The binder covers a largely helical surface near the C-terminal end of its target, where charged side chains lie among methionines and leucines, and it reaches onto neighbouring parts of the fold. The target is an Actinomycetes protein of the polyketide cyclase / dehydrase and lipid transport family, and the binder is an antibody Fv. All structures here are modelled, so every effect on binding is a prediction rather than a measurement.

Target sequence: MRFRDCAVPEGTGLATFRDGSPYLNSSAVEVDLPAGVAVTAPDLARAALARPNLVPERLQPVADALTRVQGVLFKPFGLEPNTSHRKRAMPELATGNRFGPWQVYSVEDGEVVMGDTDPLWDYRVSFLVTGSIARLGVVLRARNKPGEIYYRMMRRMQQRMLRDALERGLQTVAAEAPEAPIADEAR

Starting design: VH: QVQLVQSGAEVKKPGSSVKVSCKASGYPMHKVDVNWVRQAPGQGLEWMGRIFDLIDSRDYNGKFKGRVTITADKSTSTAYMELSSLRSEDTAVYYCARLNPEIFAIEYWGQGTLVTVSS VL: DIVMTQTPLSLPVTPGEPASISCRSSKSLLFPFGYTDFYWYLQKPGQSPQLLIYQYFNRLSGVPDRFSGSGSGTDFTLKISRVEAEDVGVYYCAQELFGLYTFGGGTKVEIK

Predicted complex (target, then binder):
Amino acid sequence: MRFRDCAVPEGTGLATFRDGSPYLNSSAVEVDLPAGVAVTAPDLARAALARPNLVPERLQPVADALTRVQGVLFKPFGLEPNTSHRKRAMPELATGNRFGPWQVYSVEDGEVVMGDTDPLWDYRVSFLVTGSIARLGVVLRARNKPGEIYYRMMRRMQQRMLRDALERGLQTVAAEAPEAPIADEAR
Amino acid sequence: QVQLVQSGAEVKKPGSSVKVSCKASGYPMHKVDVNWVRQAPGQGLEWMGRIFDLIDSRDYNGKFKGRVTITADKSTSTAYMELSSLRSEDTAVYYCARLNPEIFAIEYWGQGTLVTVSS
Amino acid sequence: DIVMTQTPLSLPVTPGEPASISCRSSKSLLFPFGYTDFYWYLQKPGQSPQLLIYQYFNRLSGVPDRFSGSGSGTDFTLKISRVEAEDVGVYYCAQELFGLYTFGGGTKVEIK
Repeated sequence: MRFRDCAVPEGTGLATFRDGSPYLNSSAVEVDLPAGVAVTAPDLARAALARPNLVPERLQPVADALTRVQGVLFKPFGLEPNTSHRKRAMPELATGNRFGPWQVYSVEDGEVVMGDTDPLWDYRVSFLVTGSIARLGVVLRARNKPGEIYYRMMRRMQQRMLRDALERGLQTVAAEAPEAPIADEAR
Repeated sequence: QVQLVQSGAEVKKPGSSVKVSCKASGYPMHKVDVNWVRQAPGQGLEWMGRIFDLIDSRDYNGKFKGRVTITADKSTSTAYMELSSLRSEDTAVYYCARLNPEIFAIEYWGQGTLVTVSS
Repeated sequence: DIVMTQTPLSLPVTPGEPASISCRSSKSLLFPFGYTDFYWYLQKPGQSPQLLIYQYFNRLSGVPDRFSGSGSGTDFTLKISRVEAEDVGVYYCAQELFGLYTFGGGTKVEIK
């Protein structure tokens, strides 16, 4: 497996959020890209989150209840009740908008910072591309004891979810990328 | 159009290994998931594993753990599935199949490769 | 481990009549950190499998509108509103979780 657990890199928008106050978790996953693969953080974020996310009707009441009481962990992965089935316009990934389950806080070629504040947690998620390394990171603060307890129980599953989201985004971006001579553009 | 062309049928002895190839045309094999699925005579489909070669990401069905190895060669746009320690129960048609990343579904299938394991 | 159970195993039909195939997954969508996806495939005699339905309910481009997917939780159904002779073959459901796929045992649809 090429994926590695890593720390949130210094000097990033996500690191600025991390350093702003005490946090419960700061972690990321990263993967090396082959030379010549051109991937931007905004393209990766769009690709990773663009899939229609359907919550089966029988699970809608459960998803609603979890969202109201503990629900942040379901939002990032498409269990949010308001997930749209509308397909045609690409969601606008821009500062101040919501993109899929998350608020967009910043959009730069090397880093997109997203996240939310809810009753249990205050968190940010960052797609980061530096040279030949793609990363997806999270910094999370519990707002109360139930939030802290629930997150500690679920933390390892969060790393698997980060890997899956990053890999899915890479599959879409790689499929759209031309084979063209990228070596000349590295100059 | 995406086309997946597999290597020809093979007859193997128990205890040996088989390596089936799957060549893609119309799209680079390494940029999307390639999956391997087998079907024993008169039986259903059984997923064996996958590769996303761009980042060397692999997953295998635990049923085959330790016996299946999936690889890819970017230069020839070819994926390979090797199954070791063959048994008579491994007699099956072996398919390669490619993800369509626009819908995140396995859509494109090879023609299948019959592997017969007999003494 | 996911187990996908299809019923019936065999479904003899008369052309023009409706048909319904059921699939049950042993894993709930309530896996809190998992993404799961659901598909229907048809394997016509002598052919490789072909995708019909993805993401639970979406027909692949080119699949006739007489095919529809429905379901919730762990129970899913493929319906054919009016069976045609070309619909003969074995139908498989499939579920995906974290890149891992599981197929159902298959339902053979044949003309009476």

Residues are numbered sequentially along each chain. Each step makes one or two swaps in the working design, the best so far, and is compared with it.

## Step 1: Light-chain Y35F

What does light-chain Y35F do in CDR-L1? Predicted affinity decreases sharply, so tyrosine stays. It rests against target R51, while the phenylalanine variant finds no reliable pose. The missing hydroxyl evidently matters, though that contact alone doesn't explain why.

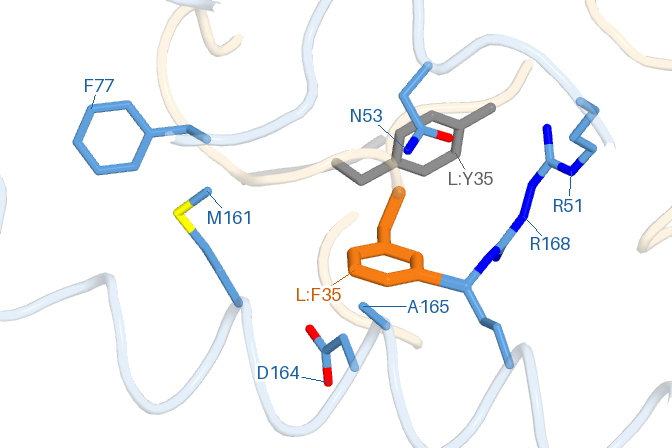
Light-chain Y35F near target R51, D164 and R168, with the old side chain gray, the new one orange and target residues blue. Throughout, dashed lines are the polar contacts of just the one model drawn; the discussion ignores those that don't recur across predictions.

## Step 2: Heavy-chain R50K

How does heavy-chain R50K fare in CDR-H2? The variant is far less likely to bind, by the model, and is dropped. Arginine forms a salt bridge with target E167; with lysine, the binder cannot be placed with confidence. Positive charge alone seems insufficient, perhaps because lysine lacks arginine's reach and multiple hydrogen-bonding nitrogens.

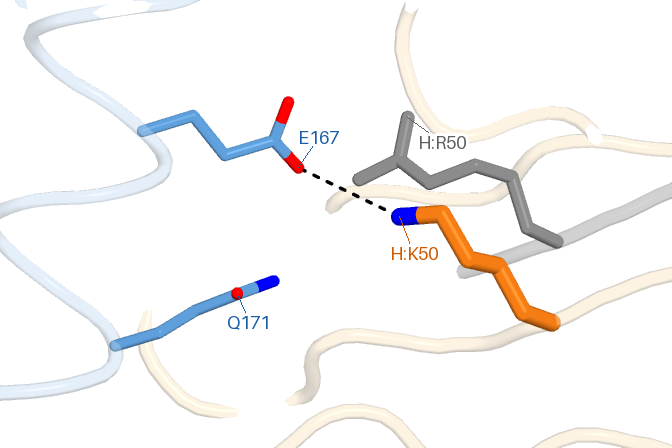
Heavy-chain R50K beside target E167 and Q171.

## Step 3: Heavy-chain K31V

What follows from heavy-chain K31V in CDR-H1? The swap is expected to reduce affinity greatly, and lysine remains. It lies against target A174 and hydrogen-bonds to the backbone of A174 and A177. Valine's short, nonpolar side chain cannot make those bonds, which may be why no dependable pose emerges.

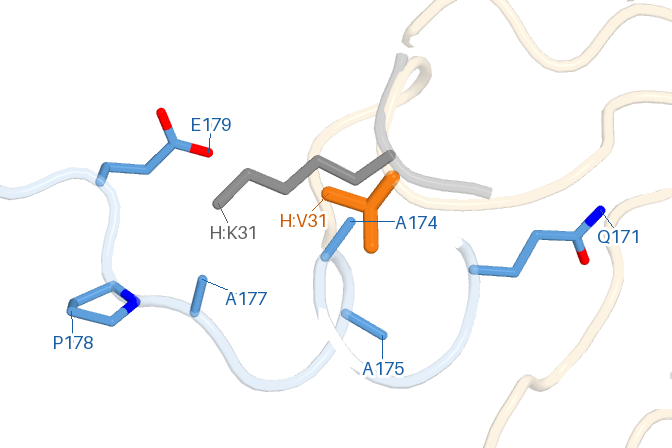
Heavy-chain K31V laid onto the earlier design's pose, near target A174, A177 and E179.

## Step 4: Light-chain G99R

What happens when light-chain G99R adds a side chain to CDR-L3? Predicted affinity increases, and this becomes the working design. Glycine only grazes target D164. Arginine hydrogen-bonds to that residue's backbone, forms salt bridges with target D164 and E167, and lies against E167 and R168.

A long polar side chain plausibly suits this charged stretch of helix. The binder also shifts, bringing light-chain F31 against target F74 and light-chain Y35 against target L79.

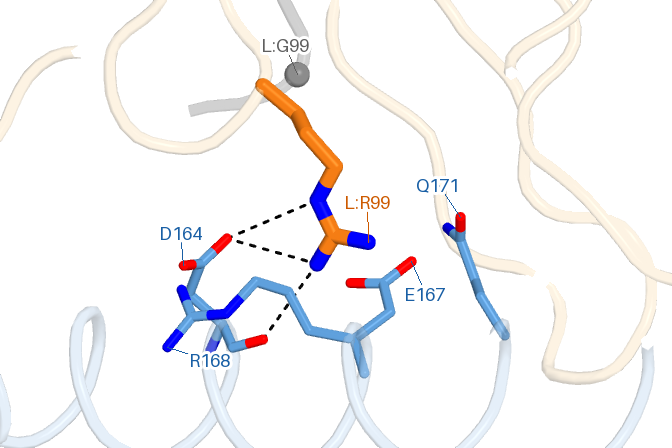
Light-chain G99R with target D164, E167, R168 and Q171.

## Step 5: Light-chain L30W

How does CDR-L1 respond to light-chain L30W? Predicted affinity is about the same, so leucine stays. It just brushes target Q70 and F74, and the larger tryptophan finds no lasting partner. The pose moves and sheds contacts with target F74 and N82 at little apparent cost.

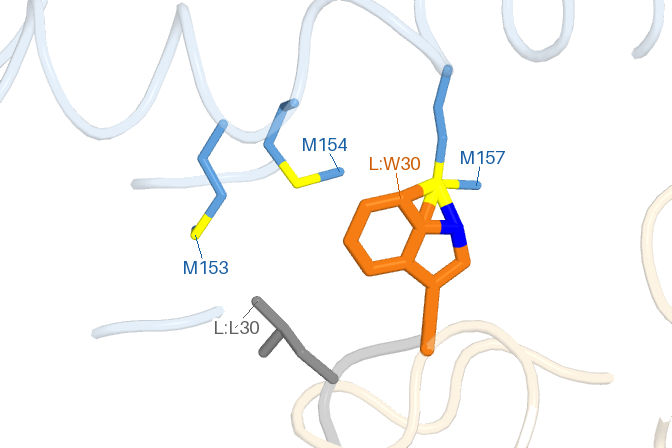
Light-chain L30W near target M153, M154 and M157, with the old binder laid onto the new pose.

## Step 6: Light-chain F31N

What about light-chain F31N, next along the loop? By the model, binding is about as likely as before, and the swap is not kept. Phenylalanine touches target F74 and M154, whereas asparagine makes no consistent contact. Other contacts go as the pose shifts, including a salt bridge from heavy-chain D59 to target R160. The contacts don't explain the even result.

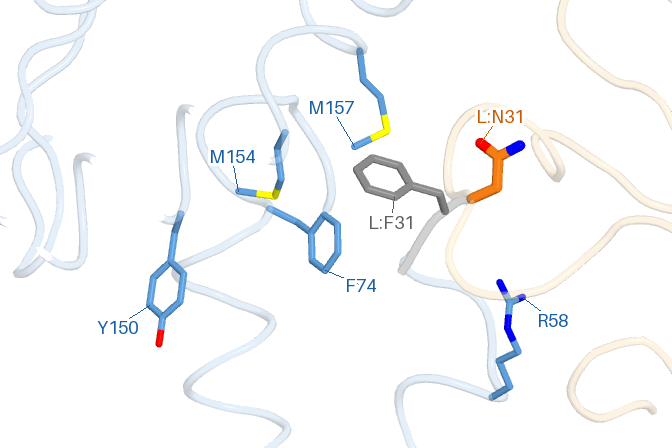
Light-chain F31N with target F74, M154 and M157.

## Step 7: Light-chain R99Q

What does removing a charge with light-chain R99Q do? It leaves predicted affinity roughly unchanged, and arginine is retained. In a shifted pose, glutamine replaces the salt bridges to target D164 and E167 with hydrogen bonds to target D164 and Q171. This suggests that the advantage over glycine comes from reaching the helix with a polar group, charged or not.

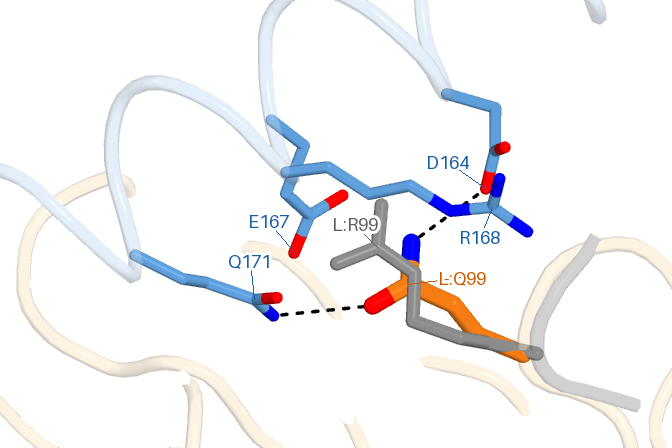
Light-chain R99Q beside target D164, E167 and Q171.

## Step 8: Light-chain E96G

How does light-chain E96G play out in CDR-L3? It is predicted to stabilize the complex and joins the working design. In the starting design, the glutamate pairs with target R168 while sitting near the like-charged D164, but by now it has no stable contact. Glycine only skims target R168.

Removing an unpaired charge may help, as may the accompanying change of pose. Heavy-chain K31 gains a salt bridge with target E179, while light-chain contacts with target F74, L79 and N82 are lost.

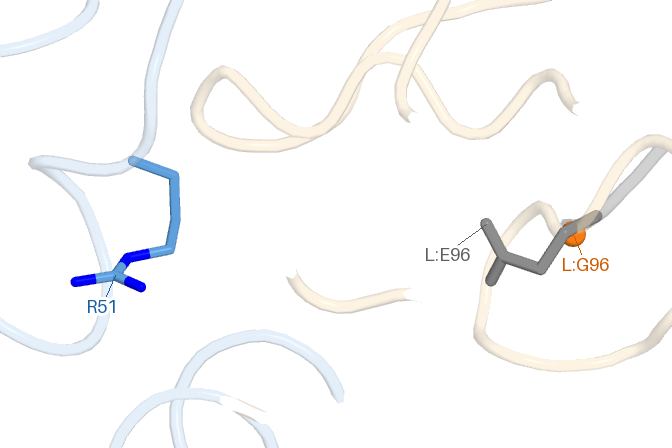
Light-chain E96G with target R51.

## Step 9: Heavy-chain F104W

What comes of enlarging a CDR-H3 ring with heavy-chain F104W? Expected affinity holds steady, and phenylalanine stays. Both rings lie against target R168 and Q171, so the extra bulk brings no new partner.

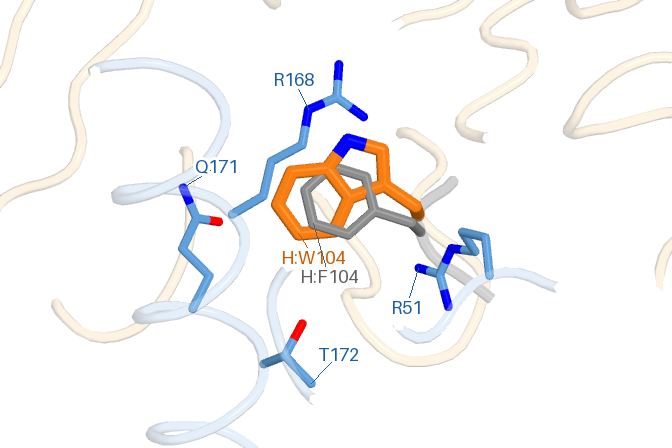
Heavy-chain F104W near target R168, Q171 and T172.

## Step 10: Heavy-chain D56Y

Where does heavy-chain D56Y leave the design? Predicted affinity hardly moves, so aspartate remains. Either side chain makes only glancing contact with target M1 and R2, suggesting that this CDR-H2 position sits at the rim of the interface.

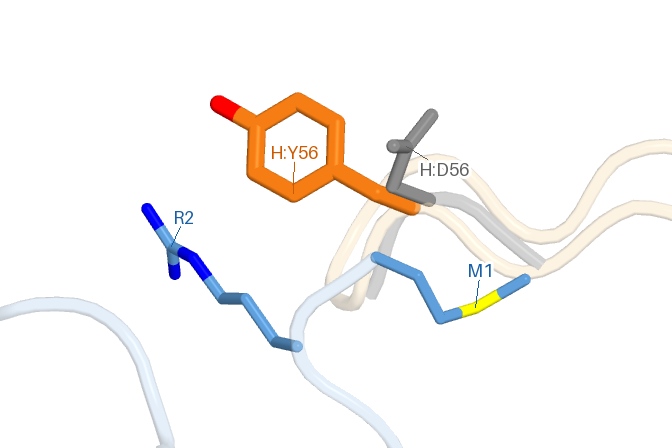
Heavy-chain D56Y beside target M1 and R2.

## Step 11: Light-chain L100F

What is the effect of light-chain L100F in CDR-L3? The complex is predicted to be about as stable, and the swap is set aside. Leucine scarcely reaches target R160, and phenylalanine holds no regular contact, so there seems little to gain or lose.

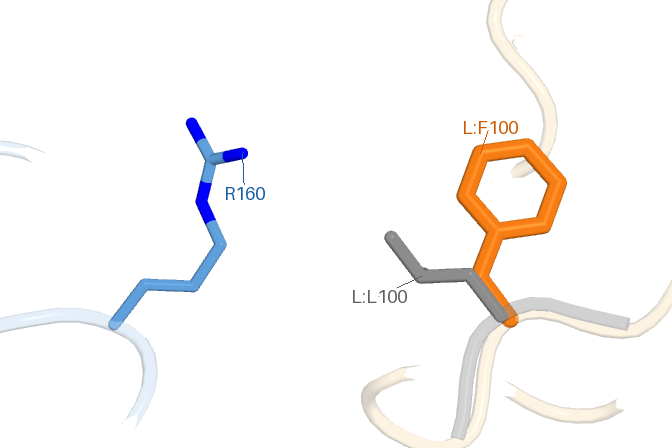
Light-chain L100F with target R160.

## Step 12: Heavy-chain D33Y

How does heavy-chain D33Y fare in CDR-H1? It is predicted to destabilize the complex severely and is discarded. Aspartate hydrogen-bonds to target Q171 through both backbone and side chain, while the tyrosine variant has no trustworthy pose. A bulky ring probably cannot fit this close polar arrangement.

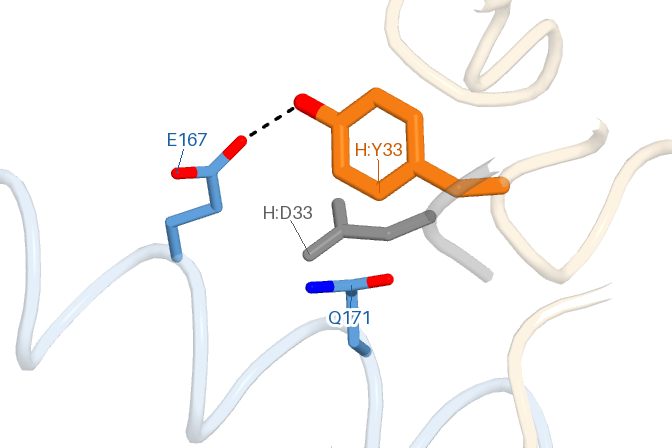
Heavy-chain D33Y near target E167 and Q171.

## Step 13: Heavy-chain R50N/F52N

What happens with heavy-chain R50N/F52N in CDR-H2? Predicted affinity decreases, and neither swap is kept. Position 50 loses its salt bridge to target E167, though it also escapes the like charges of target R160 and R163. Position 52 trades ring contacts with target E167, L170 and Q171 for a hydrogen bond to Q171, and the pose shifts. The lost bridge and lost packing could both contribute; this step cannot separate them.

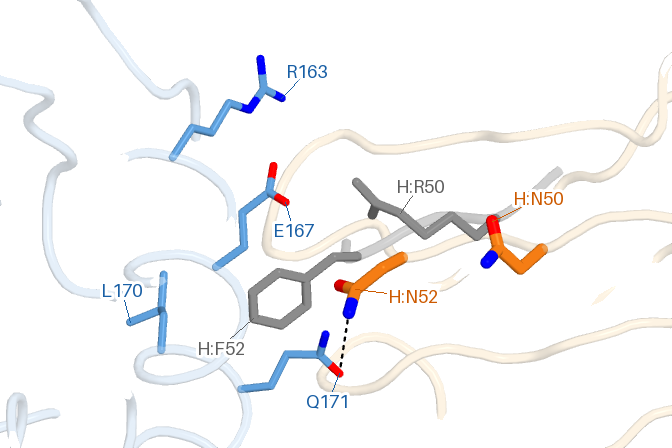
Heavy-chain R50N/F52N with target R163, E167, L170 and Q171.

## Step 14: Heavy-chain I55L/light-chain P32F

What does the pair heavy-chain I55L/light-chain P32F do? It is expected to enhance affinity, and both swaps enter the working design. In CDR-H2, leucine keeps isoleucine's contacts with target F3, V31 and L170, gives up E167, and adds R2 and P34. In CDR-L1, proline touches target L79, whereas phenylalanine settles against target W102, Y123, V125 and M161.

As the pose shifts, light-chain F31 meets target M157 and light-chain F33 reaches target L136, though some heavy-chain packing is lost. Covering more hydrophobic surface is a plausible explanation, but neither swap can take the credit alone.

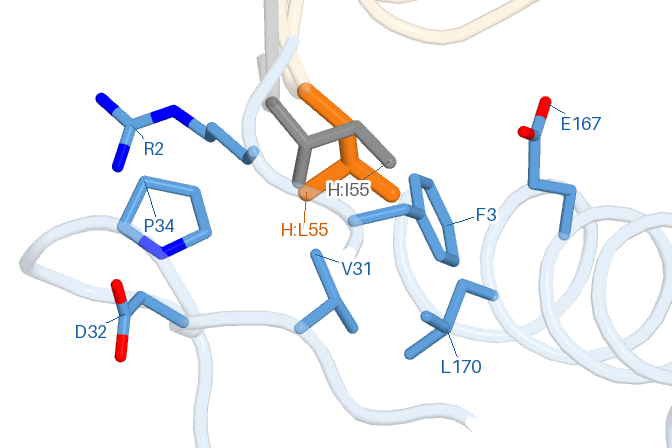
Heavy-chain I55L among target R2, F3, V31, P34 and L170.

## Step 15: Heavy-chain L55W/light-chain D37N

How does heavy-chain L55W/light-chain D37N compare? The model makes this variant far less likely to bind, so both swaps are dropped. Tryptophan touches target P34, L170 and Q171 but loses leucine's contacts with R2, F3 and V31. In CDR-L1, aspartate's salt bridge to target R168 dwindles to a faint contact with asparagine.

The binder moves, and light-chain F32 leaves target Y123 and V125. Excess bulk, the missing charge or both may be responsible.

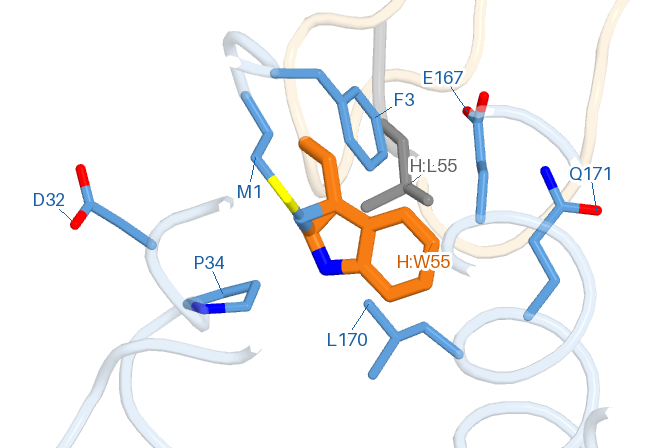
Heavy-chain L55W near target F3, P34, L170 and Q171.

## Step 16: Light-chain R59Y

What does light-chain R59Y change in CDR-L2? Predicted affinity stays much the same, and arginine remains. It only brushes target T83 and R86, and tyrosine, in a shifted pose, is similarly loose against target N82 and T83. The position appears peripheral.

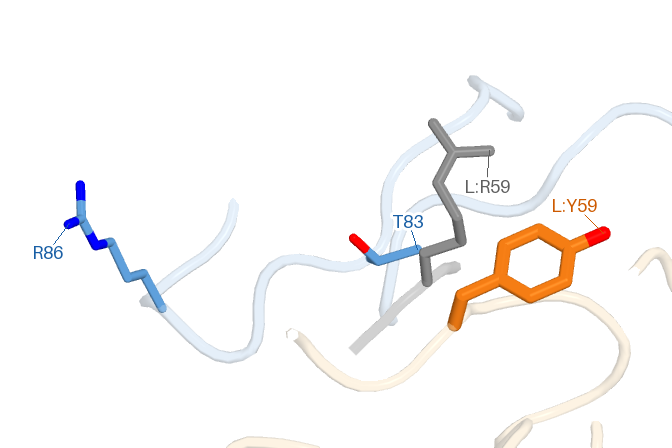
Light-chain R59Y beside target T83 and R86.

## The resulting design

The best design comes from step 14 and carries heavy-chain I55L with light-chain P32F/E96G/G99R. Its predicted affinity is far higher than the starting design's, and its interface is modelled with confidence.

Final design: VH: QVQLVQSGAEVKKPGSSVKVSCKASGYPMHKVDVNWVRQAPGQGLEWMGRIFDLLDSRDYNGKFKGRVTITADKSTSTAYMELSSLRSEDTAVYYCARLNPEIFAIEYWGQGTLVTVSS VL: DIVMTQTPLSLPVTPGEPASISCRSSKSLLFFFGYTDFYWYLQKPGQSPQLLIYQYFNRLSGVPDRFSGSGSGTDFTLKISRVEAEDVGVYYCAQGLFRLYTFGGGTKVEIK

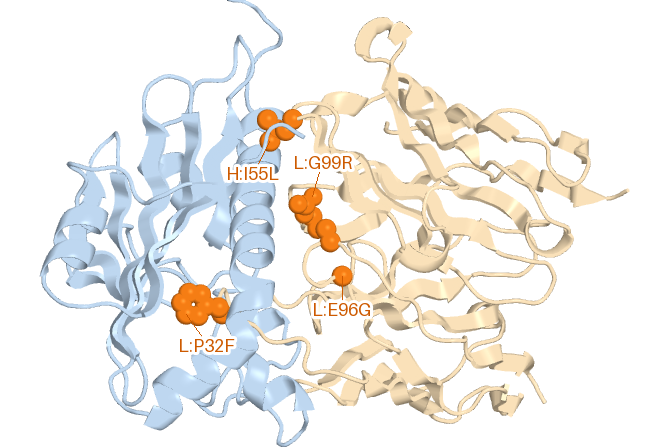
The whole final complex, with the target pale blue, the binder pale orange and side chains that differ from the start as orange spheres.

## What this target wants

Along the target's charged helix, the predictions favor well-placed polar partners. Heavy-chain R50 pairs with target E167, heavy-chain D59 with target R160 and R163, and light-chain D37 with target R168. The small heavy-chain D33 hydrogen-bonds to target Q171, and heavy-chain K31 reaches the target's backbone at A174 and A177, as well as the charge of E179. Light-chain position 99 does well with a long polar side chain, arginine or glutamine, and glycine is preferred to glutamate at light-chain position 96.

On the nonpolar surfaces, the favored design sets light-chain F32, F33 and F98 around target M161, with F32 and F33 extending to the strands. Heavy-chain L55 covers target F3, V31, P34 and L170. The support for light-chain F32 and heavy-chain L55 applies to them as a pair.

The predictions argue against heavy-chain K31V and D33Y, and even against the conservative heavy-chain R50K and light-chain Y35F. They also disfavor the pairs heavy-chain R50N/F52N and heavy-chain L55W/light-chain D37N. Adding aromatic bulk at the loosely touching rim brings no predicted gain.